Substitutions in a nanobody against a Flavobacteriales glyoxalase

The target was a glyoxalase from Flavobacteriales, with this sequence: MPTKIDLRESLNIPISETTTLEEKFQNQTLRPILKLQNDLYLSFFTNYATRQNADFNLLSTAKKNLFIEQSLQNDLVLKNTLIGMTIGMFILEEMKIYNSDSKVFNKRIITMLIERLKSQIEKY

The starting nanobody, numbered sequentially along its chain, was: QLQLVESGGGLVQAGGSLRLSCTASGSVYLMGWFRQGPGKEREFVAVIVWSSGSTYYVDSVKGRFTISRDNAKNTLYLQMNSLKSEDTAVYYCAADLSLNSPDTYWGKGTRVTVSS

Predicted starting complex, target first:
């Protein structure tokens, strides 16, 4: 049976002796999961955005970017849903790391998702 | 669409060496190698950050395999030394175009067979 790790066909960013735990977790756990689930994040966010503003697809790139930032920073239900989609793909070892400082890792997840959604805005 | 073309696979005796190559059709941020052995899931082998040359290897190949690049030829290499039967696999070149790239691009693979 494939494991959760087997599903993650991602190039891992190299670590060095100066790499922090947060950076290592970002590069070796979060980044692969976000890549694996990219289409789900896009689909979920697109539906959310059009429910908030029926004309979302007509917005300028600058306004779409601002909406993405403000929504993921300020809408608690959206944030917790996207965080849950992400941490649900952890193995137990990763969950232990996450549980040691969940506020820091939640902030990192949201930051990475904002950048990921903004980087694909021209695909909409 | 980025294209990746691997070469250099073949049959080699255990303890031997082989060098794989992969040429990219455009600019990349990360390039690396995966492999899929018979009846196994595809697994990560090694990666290089194109600009800095920083590398990372799976533990099972560390000290035996060396990943490198040639910027002028836009070509990635994998030098495989002290080959073992467990290294028998189809080796795939892979690339990400940016840190936040939504996709990874894949070559079609090159077969490496290590005989005892």
């Amino acid at each position: 049976m494939p494991t959760k790790i087997d599903l993650r066909e991602s190039l891992n960013i190299p670590i060095s002796e100066t790499t922090t735990l947060e950076e290592k977790f970002q590069n070796q756990t979060l980044r692969p999961i976000l890549k694996l689930q990219n289409d789900l994040y896009l689909s979920f966010f697109t539906n959310y955005a059009t429910r908030q503003n029926a004309d979302f697809n007509l917005l300028s790139t600058a306004k779409k970017n601002l909406f993405i930032e403000q929504s993921l920073q300020n809408d608690l239900v959206l944030k917790n849903t996207l965080i849950g989609m992400t941490i649900g793909m952890f193995i137990l070892e990763e969950m232990k790391i996450y549980n040691s400082d969940s506020k820091v890792f939640n902030k990192r997840i949201i930051t990475m998702l904002i950048e990921r959604l903004k980087s694909q805005i021209e695909k909409y | 669409q980025l294209q990746l073309v691997e070469s250099g696979g073949g049959l080699v005796q255990a303890g031997g060496s082989l060098r794989l190559s992969c040429t990219a059709s455009g600019s990349v941020y990360l390039m690396g190698w995966f492999r899929q052995g018979p009846g196994k899931e595809r697994e990560f082998v090694a990666v290089i950050v194109w600009s800095s040359g920083s590398t990372y290897y799976v533990d099972s190949v560390k000290g035996r395999f060396t990943i490198s690049r040639d910027n002028a030829k836009n070509t990635l290499y994998l030098q495989m030394n002290s080959l073992k039967s467990e290294d028998t696999a189809v080796y795939y070149c892979a690339a990400d175009l940016s840190l936040n790239s939504p996709d990874t691009y894949w070559g079609k693979g090159t077969r490496v067979t290590v005989s005892s």

Every structure and binding outcome here was predicted from a model of the interface, and none was measured.

Round 1 tried D103→W in the nanobody, which was predicted to worsen binding. D103 had only grazed target K35 and K123, and with tryptophan there the binder could not be placed reliably. Such faint contacts did not explain the loss. The starting design remained the baseline.

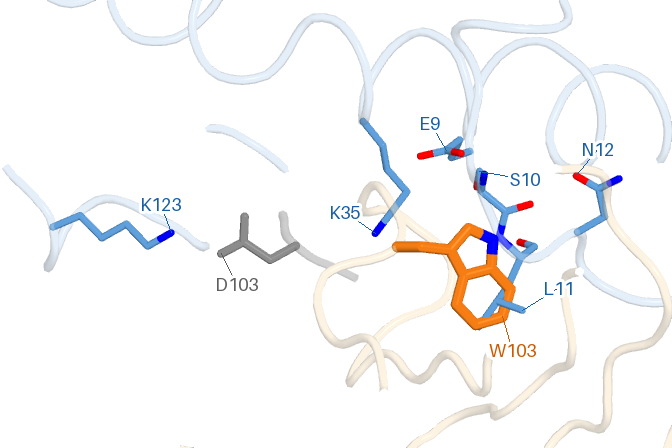
D103→W is overlaid on the earlier pose near target L11, K35 and K123, with the old side chain gray, the new one orange and target residues blue. Dashes in these pictures mark polar contacts in a single prediction; a bond that most other predictions lack is treated as absent in the text.

In round 2, the S101→E variant was predicted to bind far better, and it became the baseline. Both residues made a backbone hydrogen bond to target K35, so the visible changes lay elsewhere. Binder P102 gained packing against target N38, and binder D103 gained a backbone hydrogen bond to K35. Meanwhile, binder F34 and Y56 let go of target S10 and N12, respectively, and binder E41 came near the like-charged target D6. Glutamate may have suited the positive surroundings of K35 and helped its loop settle, though no new salt bridge appeared.

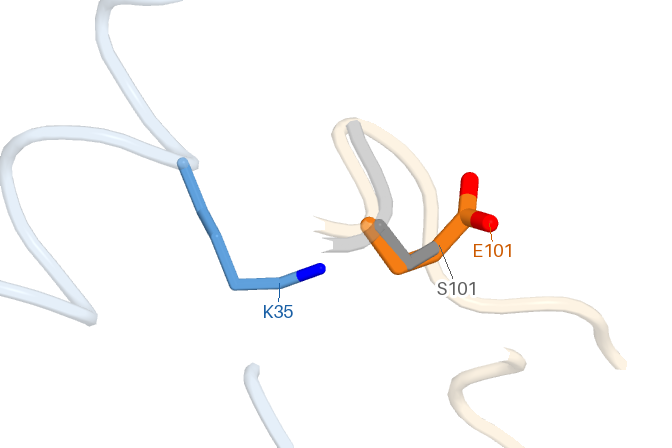
S101→E is shown with target K35.

In round 3, V49→R made for a worse predicted binder. Valine had packed against target P14 and E17, whereas arginine kept only P14 and formed no salt bridge with the glutamate. Binder L30 gained contact with target I13, but binder D103 lost its bond to target K35. A compact nonpolar side chain seemed the better fit beside the proline.

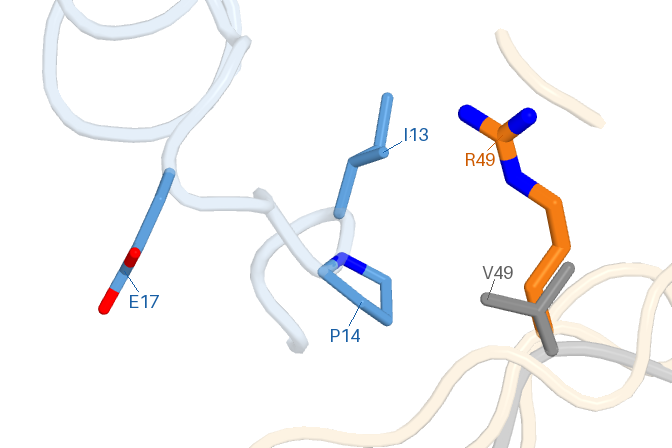
V49→R is shown with target I13, P14 and E17.

Incorporating N100→E in round 4 sharply reduced predicted affinity. Asparagine had rested against target R116, and the glutamate variant had no dependable pose. An acid beside an arginine might look attractive, but a salt bridge needs suitable geometry as well as opposite charges.

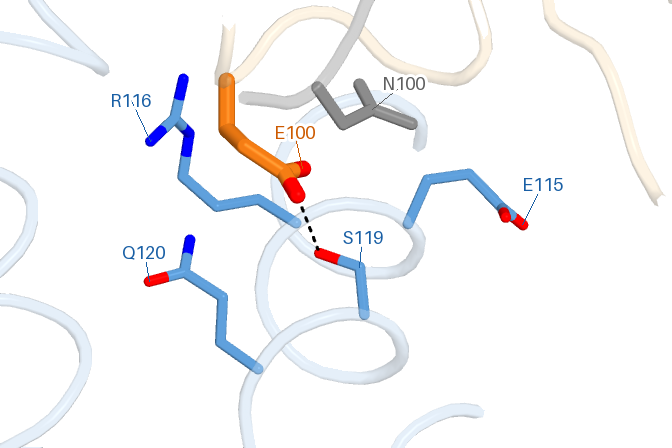
N100→E is shown with target E115, R116, S119 and Q120.

Round 5 tried T104→Y, which was predicted to worsen binding greatly. Threonine had lightly touched target S10 and K35, and no convincing complex emerged with tyrosine. There may have been too little room for an aromatic ring.

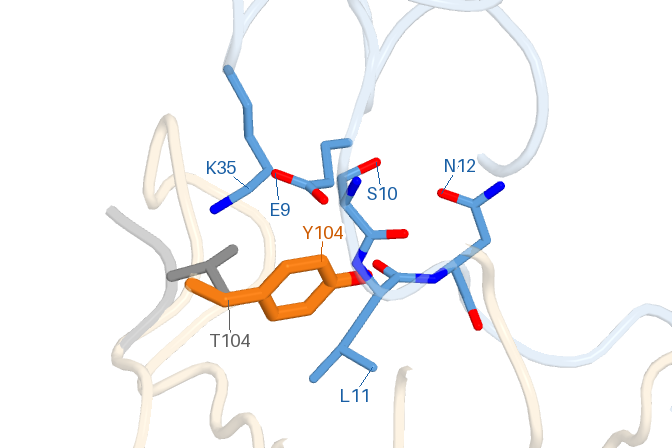
T104→Y is overlaid on the earlier pose near target S10, L11 and K35.

The L99→F variant of round 6 was predicted to bind better and became the baseline, carrying E101 with it. Leucine had offered just a backbone hydrogen bond to target R31. Phenylalanine kept that bond and packed against target I13, Q26, R31 and M112. Its broad ring probably covered the nonpolar side chains and the carbon stretches of the polar ones more fully. Binder L30 also gained contact with target I13, and binder N100 gained a backbone hydrogen bond to target Q120.

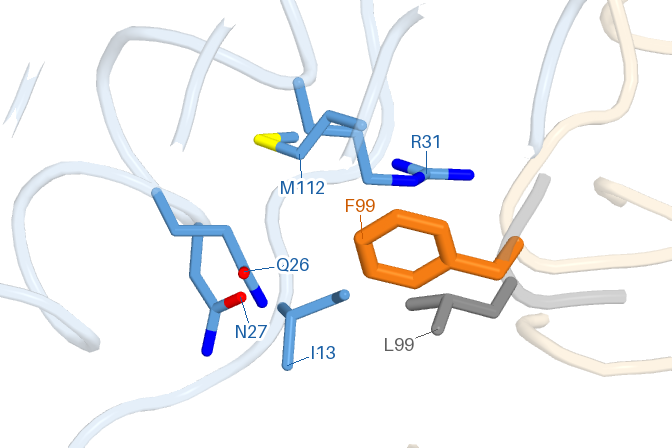
L99→F is shown with target I13, Q26, R31 and M112.

In round 7, L30→D with N100→F made for a far worse predicted binder. Leucine had packed against target L11 and I13; aspartate kept L11 and formed a salt bridge with target R31. At binder position 100, phenylalanine traded contact with target R116 and backbone hydrogen bonds to R116 and Q120 for packing against target M112 and E115. Among other shifts, binder F99 lost target I13 and binder A94 lost target L11. The new contacts apparently could not repay these losses, although this round could not divide the blame.

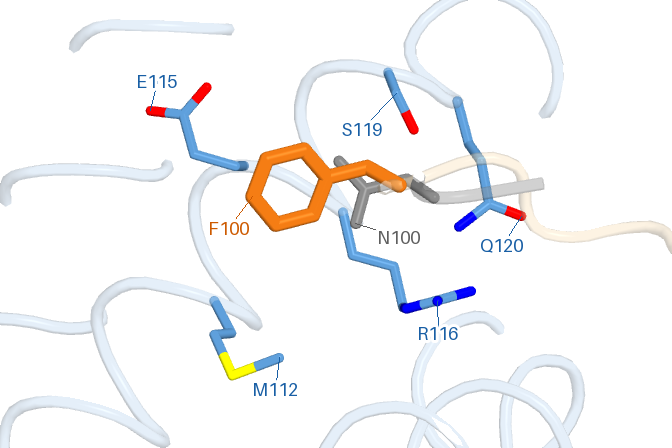
N100→F is shown with target M112, E115, R116 and Q120.

Incorporating G32→E and S54→G in round 8 greatly reduced predicted affinity. Binder G32 had just reached target L11, and binder S54 had packed against target P14. The variant could not be positioned with confidence. Crowding a charge against the leucine or loosening the contact with the proline could each have contributed.

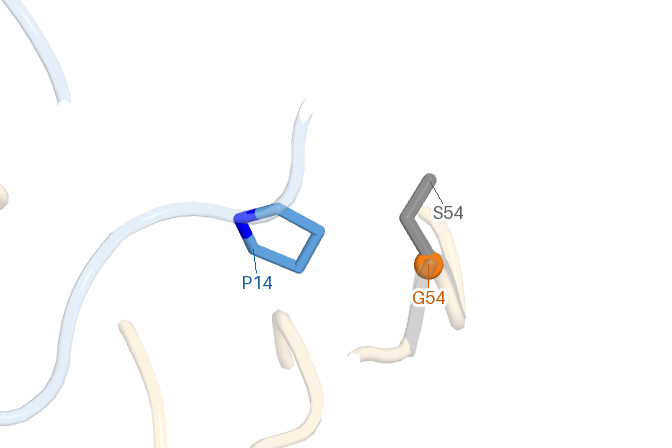
S54→G is overlaid on the earlier pose near target P14.

Round 9 tried L30→D alone, which was predicted to worsen binding severely. Leucine had lain against target L11 and I13, and this time aspartate gave no reliable pose. The substitution was therefore harmful without N100→F, plausibly because burying a carboxylate among nonpolar side chains strips it of water.

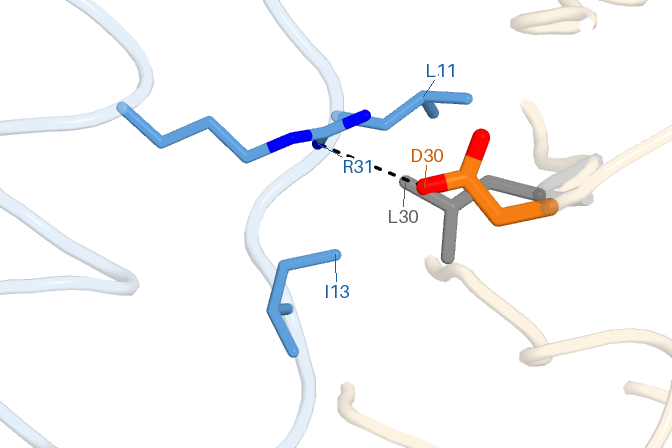
L30→D is shown with target L11, I13 and R31.

In round 10, the F99→Q variant was predicted to bind worse. Glutamine preserved the backbone hydrogen bond to target R31 but lost the ring's packing against target I13, Q26, R31 and M112. Binder L30 also lost I13. Because leucine, phenylalanine and glutamine all made the backbone bond, the advantage of phenylalanine probably came from its packing.

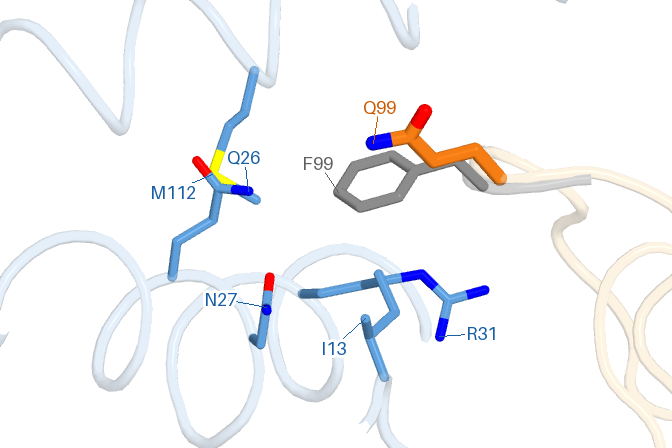
F99→Q is shown with target I13, Q26, R31 and M112.

In round 11, A95→L with N100→F made for a worse predicted binder. Binder position 95 only skimmed target L11 with either side chain. Phenylalanine packed against target M112, E115 and R116, but the backbone hydrogen bonds from position 100 to target R116 and Q120 disappeared, as did the bond from binder D103 to target K35. Those bonds may have been worth more than the added packing, though N100→F was never tested alone.

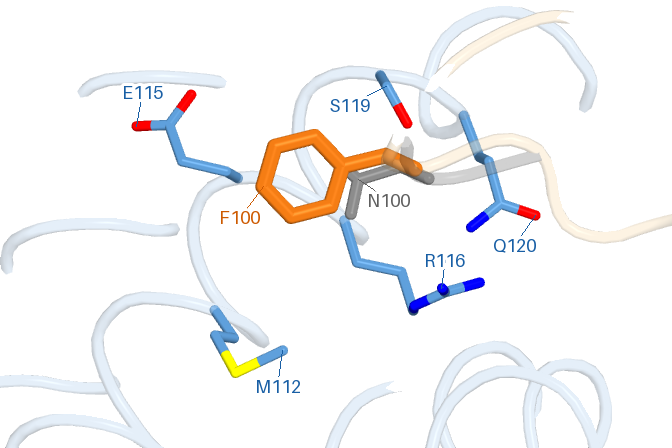
N100→F is shown with target M112, E115, R116 and Q120.

Incorporating Y29→I in round 12 reduced predicted affinity. Tyrosine had leaned on target I13, whereas isoleucine merely brushed target R31, and binder S54 lost its packing against target P14. Being nonpolar was apparently insufficient here, since the shorter, branched side chain lacked the ring's reach.

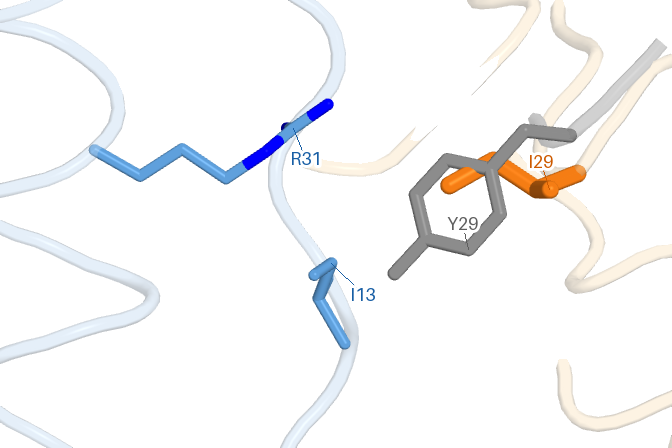
Y29→I is shown with target I13 and R31.

Round 13 tried S54→T with D103→K, which together were predicted to improve binding, and both joined the baseline. Each position actually loosened its hold: threonine only grazed target P14, where serine had packed, and lysine lost the backbone hydrogen bond to target K35. Elsewhere, binder L30 gained packing against target N12, and binder T104 against target L11. Binder R42 lost its salt bridge with target E9, binder A94 its packing against L11, and binder E101 its bond to K35. A small reseating on the target loop may have helped, but the contacts did not clearly explain the gain, and neither substitution could be credited alone.

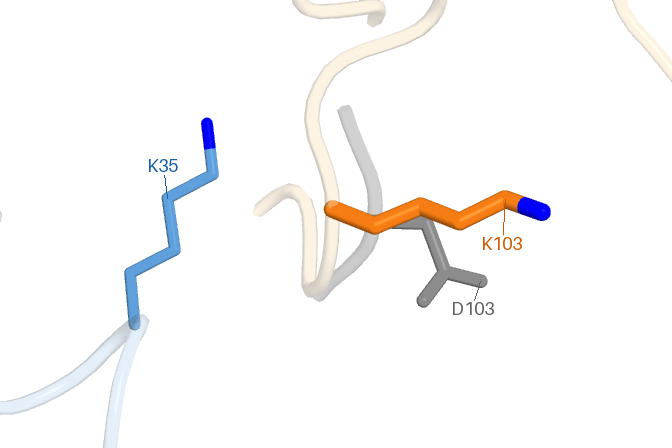
D103→K is shown with target K35.

In round 14, the variant with V47→L and Y56→V was predicted to bind far worse. Binder V47 had packed against target L11 and P14, and binder Y56 against P14. No trustworthy pose remained. Enlarging one side chain while shrinking the other may have spoiled the fit around the proline, even though both replacements were nonpolar.

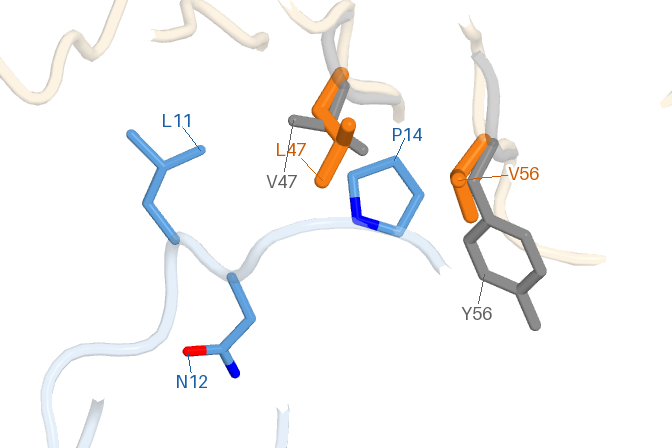
V47→L and Y56→V are overlaid on the earlier pose near target L11, N12 and P14.

In round 15, L30→Q made for a far worse predicted binder. Leucine had contacted target L11, N12 and I13, and glutamine left the binder's placement uncertain. Since a neutral polar residue fared poorly just as aspartate had, the shared problem was probably the loss of nonpolar packing, beyond any cost of charge.

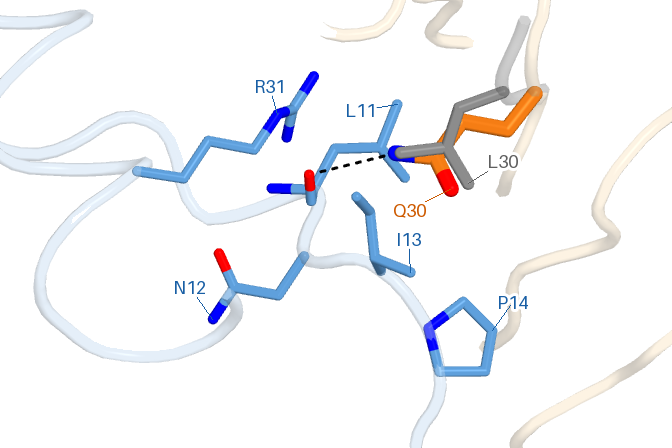
L30→Q is shown with target L11, N12, I13 and R31.

Incorporating A94→D and N100→R in round 16 sharply reduced predicted affinity. Alanine had sat at the edge of target L11, while asparagine had packed against target R116 and made backbone hydrogen bonds to it and to target Q120. The variant yielded no reliable complex. An acid near the leucine and a positive charge near the arginine were both plausible liabilities, but their effects could not be separated.

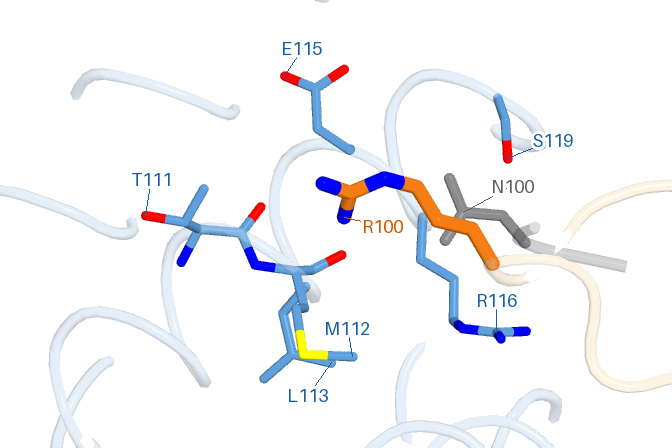
N100→R is overlaid on the earlier pose near target M112, E115, R116 and S119.

Round 17 tried T104→F, which was predicted to worsen binding greatly. In this baseline, threonine packed against target L11 and hydrogen-bonded to target K35; with phenylalanine, the pose was unresolved. Tyrosine had also fared badly despite having a hydroxyl group, which pointed to bulk as the likely problem.

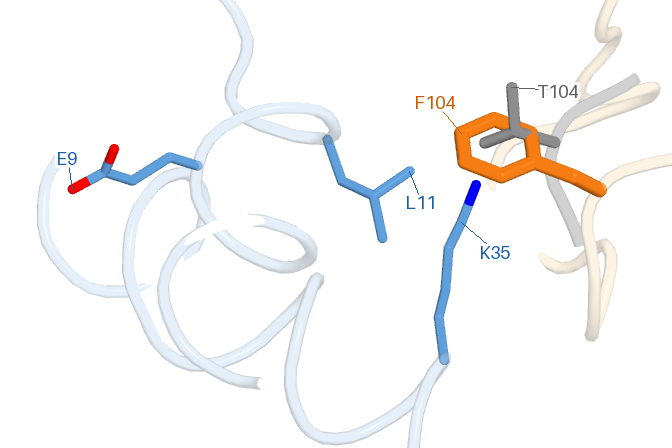
T104→F is shown with target E9, L11 and K35.

In round 18, the E101→D variant was predicted to bind worse. Both acids made only glancing contact with target K35 and R116. Binder T54 gained packing against target P14, but binder L30, F34 and T104 lost theirs against target N12, S10 and L11, respectively. With charge unchanged, side-chain length seemed to matter, perhaps through its effect on how the binder sat.

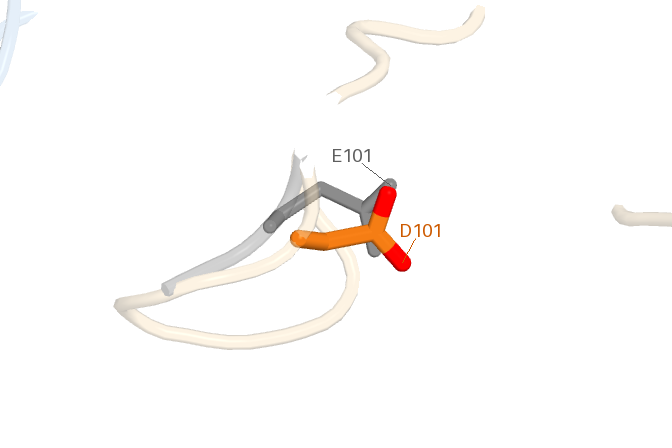
E101→D is shown, with no target residue close enough to be drawn.

The best design overall was the baseline from round 13, which carried S54→T, L99→F, S101→E and D103→K. It was predicted to bind far better than the start, with a confidently modelled interface. Its sequence was: QLQLVESGGGLVQAGGSLRLSCTASGSVYLMGWFRQGPGKEREFVAVIVWSSGTTYYVDSVKGRFTISRDNAKNTLYLQMNSLKSEDTAVYYCAADLSFNEPKTYWGKGTRVTVSS

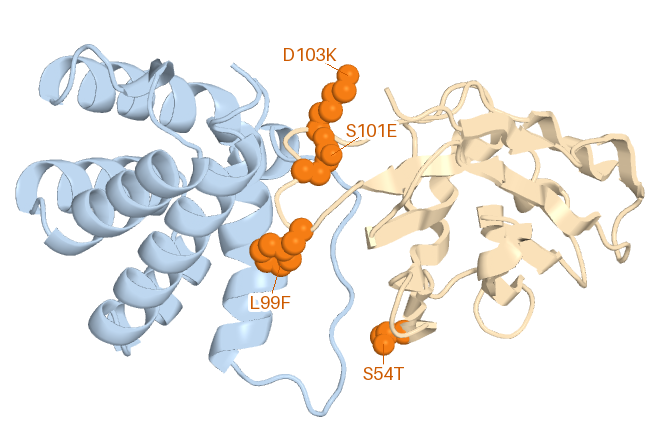
The whole final complex is shown with the target pale blue, the binder pale orange and the side chains that differ from the start as orange spheres.

The predictions favored a binder that held the target loop from S10 to P14 with closely fitting nonpolar and aromatic side chains. On the binder, Y29 reached target I13, L30 spanned target L11 to I13, and F34, V47, V49 and Y56 covered the surface around target L11 and P14. Against the target helices, the predictions favored phenylalanine at binder position 99, asparagine at 100 with its backbone bonds to target R116 and Q120, and glutamate over serine or aspartate at 101. Small, polar threonine suited position 104, between target L11 and K35. Binder D96 formed salt bridges with target R31 and K35, and binder P102 packed against target N38 and Q120, although these two, like F34, were never varied. Binder T54 and K103 were supported only as a pair.

The predictions argued against polar residues at binder position 30, arginine at 49, glutamate at 100, tryptophan at 103, aromatic rings at 104, and removing the rings at 29 or 99. A nearby opposite charge on the target was an unreliable guide, and preserving close packing against its loop generally appeared to matter more.